# Mutational analysis of a minibinder against a RimJ/RimL-family N-acetyltransferase

The target was a RimJ/RimL-family protein N-acetyltransferase from Bacteroidota, possibly a single domain of it. The site combined a helical surface, strand residues and nearby loops. All structures and binding effects described here were predicted by computation, not measured.

Target sequence: MNPPKRLVYLKPSKEDFDRFYEIHSDPETNLFNPNGAMNEAKAEQSYATLLDHWDKYSFGTWCISEKANPAYVIGFGGLDHRPYGTELKLNLGYRFDKKFWGKGYATELANHVIDHGFSELGKKEIFAIVRPNHLASIKVLEKCNMKLIDELNDVPNKKNSLIYQIHKAAYIIEKQ

Starting binder, 73 residues: SQEAMNELRRLTARSDSADALIAALKKTPAYQALLDDHIRKNGGNEESFIEFLRFYHDWVKAEYGPDAEEIFQ

Predicted starting complex, target first:
Amino acid sequence: MNPPKRLVYLKPSKEDFDRFYEIHSDPETNLFNPNGAMNEAKAEQSYATLLDHWDKYSFGTWCISEKANPAYVIGFGGLDHRPYGTELKLNLGYRFDKKFWGKGYATELANHVIDHGFSELGKKEIFAIVRPNHLASIKVLEKCNMKLIDELNDVPNKKNSLIYQIHKAAYIIEKQ
Amino acid sequence: SQEAMNELRRLTARSDSADALIAALKKTPAYQALLDDHIRKNGGNEESFIEFLRFYHDWVKAEYGPDAEEIFQ
Repeated sequence: MNPPKRLVYLKPSKEDFDRFYEIHSDPETNLFNPNGAMNEAKAEQSYATLLDHWDKYSFGTWCISEKANPAYVIGFGGLDHRPYGTELKLNLGYRFDKKFWGKGYATELANHVIDHGFSELGKKEIFAIVRPNHLASIKVLEKCNMKLIDELNDVPNKKNSLIYQIHKAAYIIEKQ
Repeated sequence: SQEAMNELRRLTARSDSADALIAALKKTPAYQALLDDHIRKNGGNEESFIEFLRFYHDWVKAEYGPDAEEIFQ
């Protein structure tokens, strides 16, 4: 797999909180997040959890920048453990600054993270959960050959979220 | 069941700690239902279910913050 790579991935540090907050507090970038945009207290707690995941598991959510401008974080994304009902699953998630939407970056990130999870972390399967009305995100998951496998009633009084999955075995076949 | 998951979400929102959640959930039929589901889906036991509940409590608080109680009434 050797397409041109436009993104760089860095382990987040405390210095990256301001961009995390700026991105996650913007109502437009959180339009499909049932919890809405984050206030600062929630962003601090969420970011601390993000950093702790790295400390505990040695993988997690990356800071993402363009290769051409590596000092400027444009998004966050990676793999983290997340509850799906009564199960913990390996979850793919991402959020990009809206100024960088429409460039195929979410798909590039998702493919990178799936490859990393299967090839380097030795994981067997990866999941994603998405609101049914978030069509752009669904297309990203489909472009990464993830399959709709289930639904989860995880948002009170709203339609069920969609659960997508990719198995390592299917990933290996697709790469051949 | 969905009723048991709804109870877990509601009690988590009201609980200040994972221990408080676990104690409250054990007083309801939801505890056994969720434990049975956990064992069936994950191949675990009660110890692994307790560890899941601790993770779940912390995750909900991080994901929803102080708004959890309003959201999961």

Initially, binder helix 1 met target Gly85, Asn153 and Asp154, and helix 3 met Thr86 and Glu87. Helix 4 lay along the target segment from His81 to Leu88 and reached Asn35, Lys42, Gln45 and Thr49.

## Trial 1. His38Asp and Phe55Gly

Predicted binding strength for the His38Asp/Phe55Gly variant was far below that of the starting design. Binder His38 had hydrogen-bonded to the target's Thr86 backbone, and Phe55 had rested against target His81, Pro83 and Leu88. No reliable pose emerged. Glycine removes the ring and destabilizes helices, but either mutation could have been responsible.

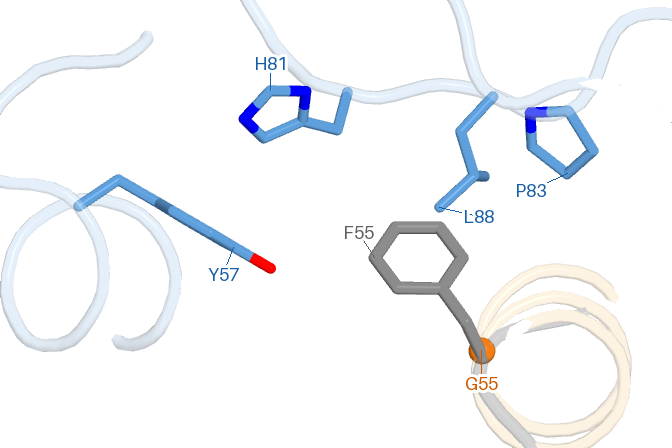
Phe55Gly overlaid on the earlier pose near target Tyr57, His81, Pro83 and Leu88, with old side chains gray, new ones orange and target residues blue. Each close-up shows one of several predicted models, with close polar atoms joined by dashes; the description keeps to bonds found in a majority of the models.

## Trial 2. Asp36Ala

Asp36Ala appeared to leave predicted affinity about where it was. Neither residue at this helix 3 position made steady contact with the target, which probably explained the tolerance. The mutation was not kept.

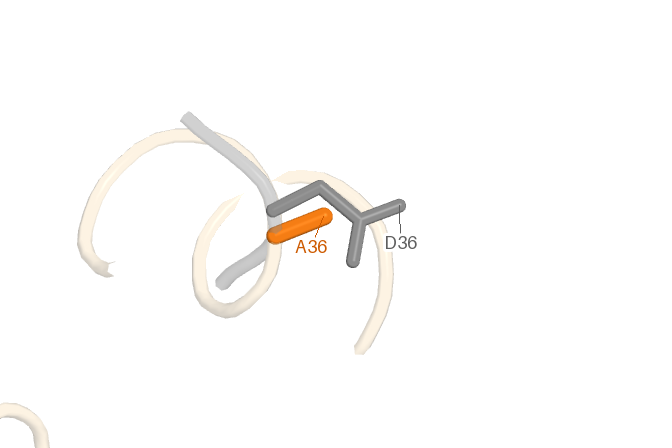
Asp36Ala, with no target residue close enough to draw.

## Trial 3. Phe55Ala and Trp59Arg

Phe55Ala with Trp59Arg made a much weaker predicted binder. These binder rings, a helical turn apart, had flanked target Pro83, with Trp59 also against Arg82. The variant could not be placed with confidence. Lost nonpolar surface and a new positive charge near target Arg82 were both plausible causes.

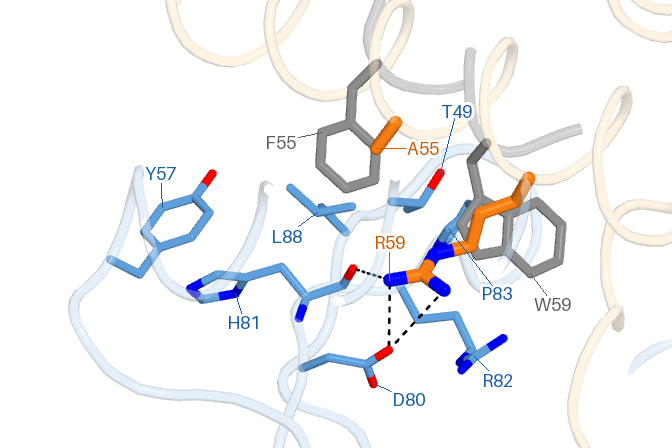
Phe55Ala and Trp59Arg near target His81, Arg82, Pro83 and Leu88.

## Trial 4. Arg9Gln and Thr12Ser

Computed binding strength for Arg9Gln/Thr12Ser was roughly level with the starting design. In binder helix 1, Arg9 had hydrogen-bonded to the target's Asn153 backbone and lain against Asp154, which the shorter Gln9 only grazed. Binder Gln2 gained a bond to that backbone, perhaps compensating. Position 12 had no steady contact either way, and neither mutation was kept.

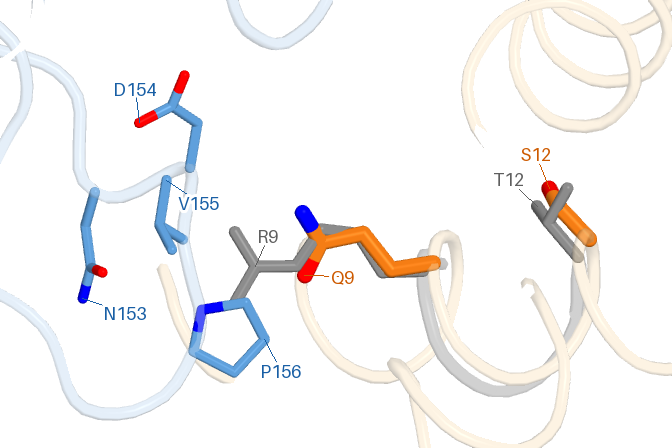
Arg9Gln and Thr12Ser near the target loop from Asn153 to Pro156.

## Trial 5. His38Tyr

His38Tyr appeared to raise predicted affinity and was carried forward. The contacts did not explain the gain: tyrosine gave up histidine's hydrogen bond to target Thr86 and only brushed that residue, while binder Phe55 lost contact with target Pro83. The histidine's bond was evidently dispensable in the model.

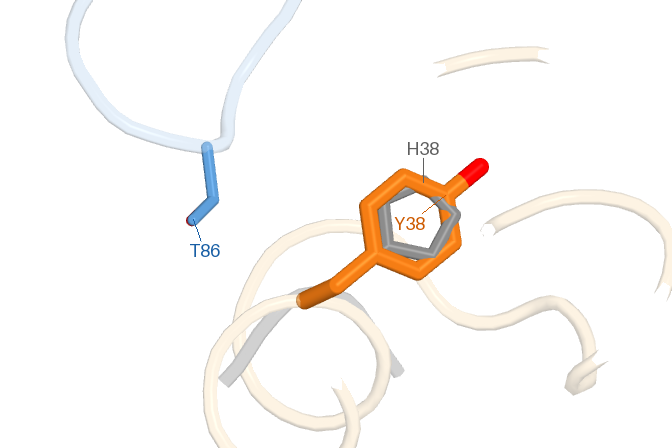
His38Tyr beside target Thr86.

## Trial 6. Asp37Gln and Lys41Ala

Asp37Gln with Lys41Ala gave a far weaker predicted binder than the best design so far. Yet binder Gln37 kept the hydrogen bond to target Thr86 and added packing there, and Ala41 still touched target Glu87. Removing a positive charge beside that glutamate may have mattered, although the mutations were not separated.

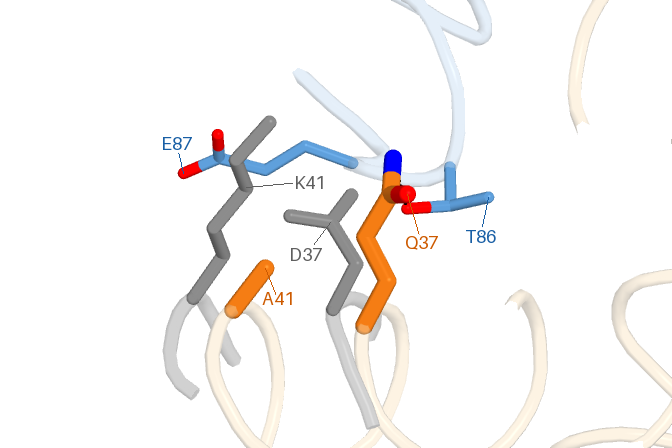
Asp37Gln and Lys41Ala beside target Thr86 and Glu87.

## Trial 7. Lys41Leu and Tyr56Met

Predicted binding strength for Lys41Leu/Tyr56Met fell far below the best design so far. Binder Lys41 had lain against target Glu87 and Tyr56 against Pro83; the variant had no dependable pose. Leucine cannot complement an acid, and methionine lacks the flat ring that suits proline, so both may have contributed.

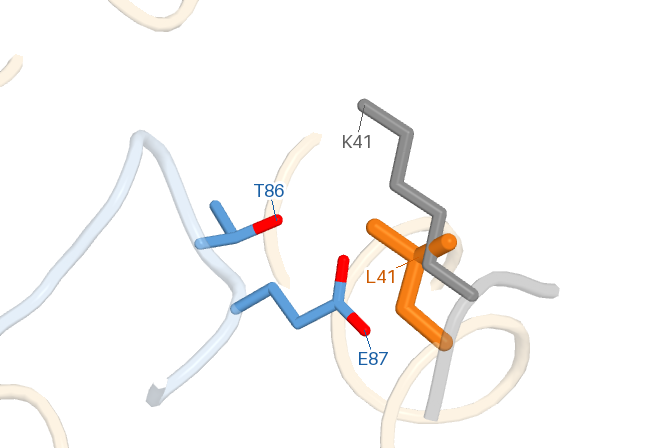
Lys41Leu beside target Thr86 and Glu87.

## Trial 8. Asn42His and Lys61Arg

Asn42His with Lys61Arg appeared to lower predicted affinity sharply. In the best design so far, binder Asn42 hydrogen-bonded to the target's Thr86 backbone and touched Glu87, while the backbone of binder Lys61 bonded to target Gln45. The variant's placement was uncertain. Arginine preserves both charge and backbone, making the bulkier histidine the likelier, though unproven, cause.

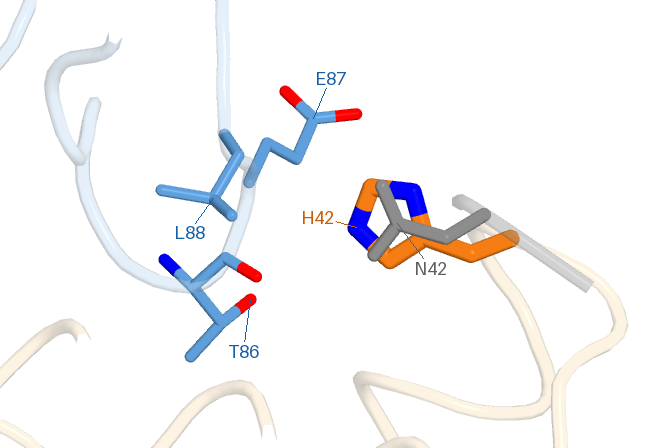
Asn42His near target Thr86, Glu87 and Leu88.

## Trial 9. Phe55Ile

Phe55Ile made a weaker predicted binder. Isoleucine retained contact with target Leu88 but lost His81. Binder Gln2 also lost its packing against target Asn153, and Lys61 its bond to Gln45. Hydrophobicity alone seemed insufficient here, as the shorter, branched side chain did not span the same surface.

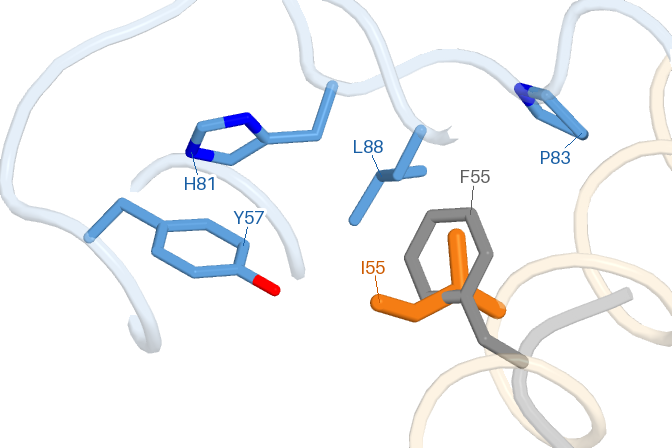
Phe55Ile near target Tyr57, His81, Pro83 and Leu88.

## Trial 10. Arg9Asn and Tyr56Ile

Modelled binding strength for Arg9Asn/Tyr56Ile was far lower than for the best design so far. The mutations replaced the binder's arginine at target Asn153 and Asp154 and its ring at Pro83, and no convincing pose remained. The earlier tolerance of Arg9Gln pointed toward Tyr56Ile, although asparagine is shorter than glutamine and less favorable in helices.

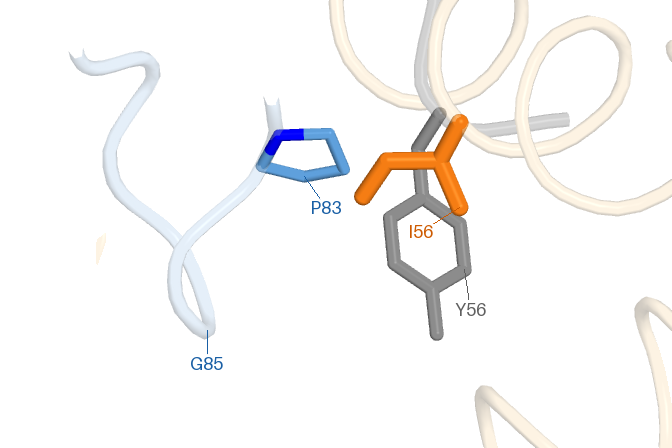
Tyr56Ile near target Pro83 and Gly85.

## Trial 11. Gln2Leu and Lys41Arg

Gln2Leu with Lys41Arg appeared to reduce predicted affinity. Binder Leu2 still touched target Asn153 but lacked glutamine's hydrogen bond to its backbone, while Arg41 stayed against target Glu87. Binder Glu63 gained a backbone bond to target Asn35, and Ile71 a contact with Pro156. The lost bond or arginine's different shape may have outweighed these additions.

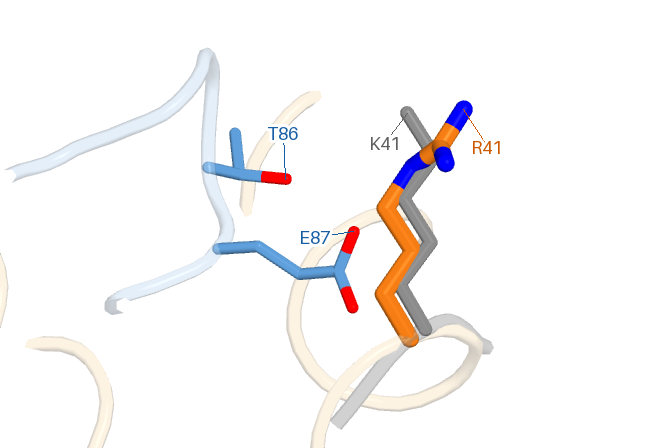
Lys41Arg beside target Thr86 and Glu87.

## Trial 12. Thr12Ser and Phe55Tyr

Thr12Ser with Phe55Tyr produced a stronger predicted binder, and both were carried forward. Binder Tyr55 kept the packing against target His81 and Leu88, reached target Tyr57 and hydrogen-bonded to the His81 backbone. The pose shifted: binder Glu63 gained a salt bridge to target Arg82 and lost a bond to Asn35, and Lys61 lost its bond to Gln45. Ser12 made no steady contact, so the added hydroxyl of Tyr55 was a plausible explanation, though it was not tested alone.

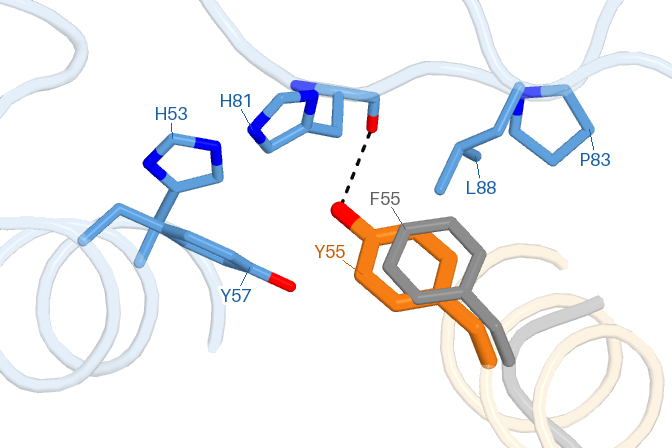
Phe55Tyr near target His53, Tyr57, His81, Pro83 and Leu88.

## Trial 13. His57Phe and Val60Phe

Predicted binding strength for His57Phe/Val60Phe exceeded that of the best design so far, and both were kept. Neither position in binder helix 4 touched the target steadily before or after, so direct contacts did not explain the result. The pose shifted again, possibly because the rings altered the binder's internal packing.

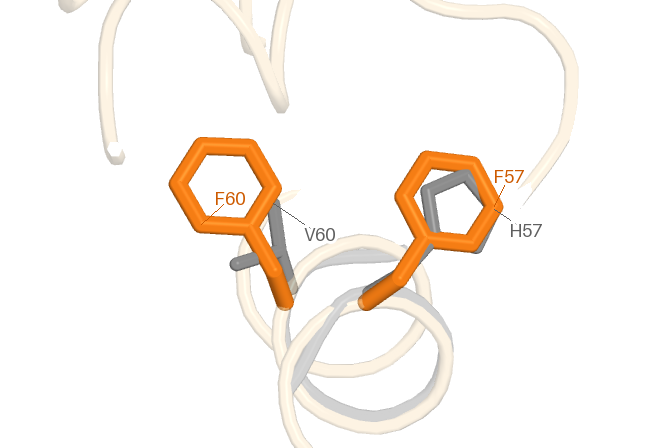
His57Phe and Val60Phe, with no target residue close enough to draw.

## Trial 14. Met5Gln and Tyr55Ser

Met5Gln with Tyr55Ser appeared to leave predicted affinity much lower. Binder Gln5 still lay against target Gly85, but Ser55 lost all steady contact with target Tyr57, His81 and Leu88. Binder Glu63 exchanged its salt bridge to target Arg82 for a bond to Asn35. Serine's hydroxyl probably could not reach the target without a ring to carry it.

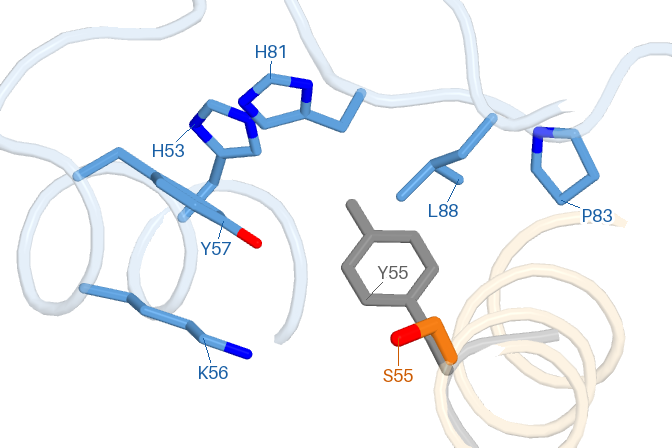
Tyr55Ser near target Tyr57, His81, Pro83 and Leu88.

## Trial 15. Lys41Met

Lys41Met made a far weaker predicted binder. Lysine had rested against target Glu87, whereas the methionine variant had no trustworthy pose. Because methionine is similar in length but uncharged, this single mutation suggested that the positive charge mattered, although no salt bridge had been seen.

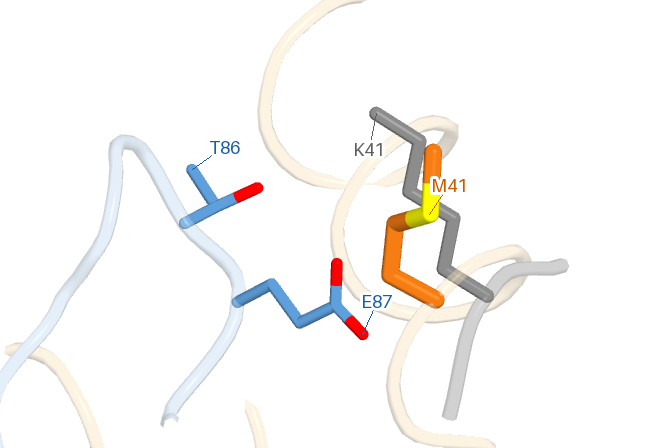
Lys41Met beside target Thr86 and Glu87.

## Trial 16. Tyr55Ser and Glu63Leu

Computed binding strength for Tyr55Ser/Glu63Leu was far below the best design so far. Binder Ser55 again lacked steady contact. Leu63 only skimmed target Asn35, losing the Arg82 salt bridge and the backbone bonds to Asn35 and Lys42. Binder Phe52 gained contact with target Glu87, while Gln2 lost its bond to Asn153. Since the other Tyr55Ser variant also fared poorly, the cost of Glu63Leu remained unclear.

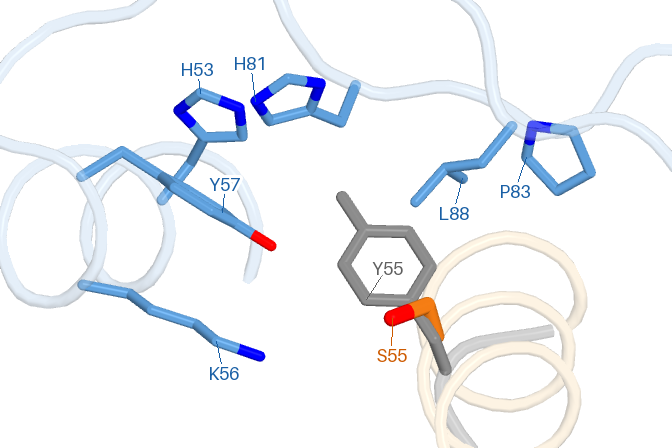
Tyr55Ser near target His53, Tyr57, His81 and Leu88.

## Trial 17. Phe52Lys and Tyr55Trp

Phe52Lys with Tyr55Trp appeared to cut predicted affinity severely. Binder Phe52 had covered target Pro83 and Thr86, and Tyr55 had bonded to the His81 backbone; the variant could not be reliably positioned. Lysine put a charge where a nonpolar ring had been, while tryptophan added bulk and removed the hydroxyl. Either could have disrupted the fit.

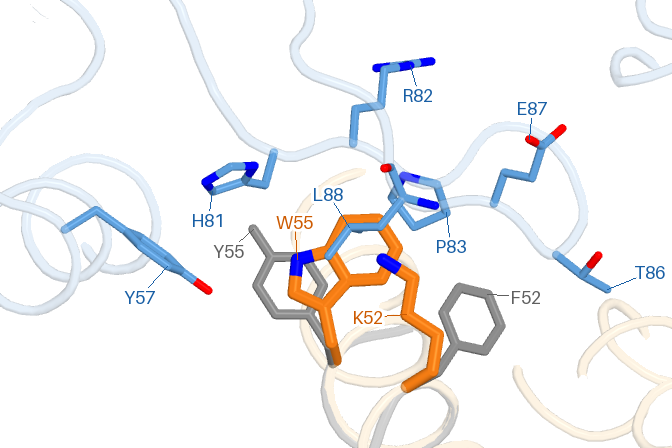
Phe52Lys and Tyr55Trp overlaid on the earlier pose near target Tyr57, His81, Pro83, Thr86 and Leu88.

## Best design and interface preferences

The best design overall came from trial 13 and carried Thr12Ser, His38Tyr, Phe55Tyr, His57Phe and Val60Phe. It was predicted to bind far better than the start, with a confidently modelled interface.

Final sequence: SQEAMNELRRLSARSDSADALIAALKKTPAYQALLDDYIRKNGGNEESFIEFLRYYFDWFKAEYGPDAEEIFQ

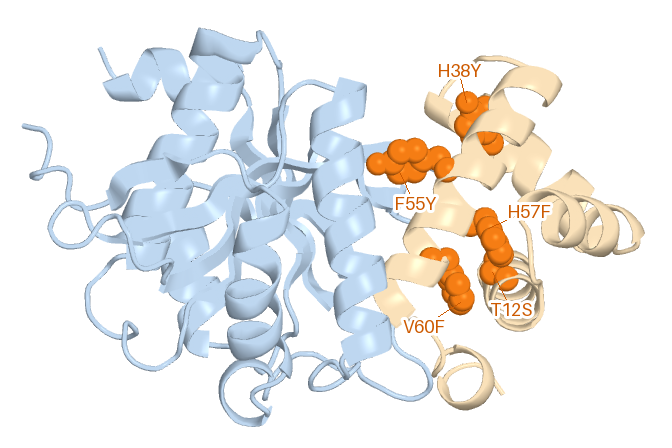
The final complex, with the target pale blue, the binder pale orange and side chains differing from the start as orange spheres.

The predictions favored an aromatic face on binder helix 4, with Phe52, Tyr56 and Trp59 around target Pro83, although these were only changed alongside other mutations. At binder position 55 they favored tyrosine, which combined packing against target Tyr57, His81 and Leu88 with a backbone hydrogen bond. Nearby, binder Glu63 complemented target Arg82.

In helix 3, the favored designs kept Lys41 beside target Glu87 and the small polar Asp37 and Asn42 bonded to Thr86. In helix 1, Gln2 and Arg9 bonded to the target's Asn153 backbone, though Arg9 seemed replaceable by glutamine. Tyr38 and the Phe57/Phe60 pair helped despite little direct contact. The predictions argued against small or aliphatic residues at binder position 55, removing the rings around target Pro83, and uncharged replacements for binder Lys41.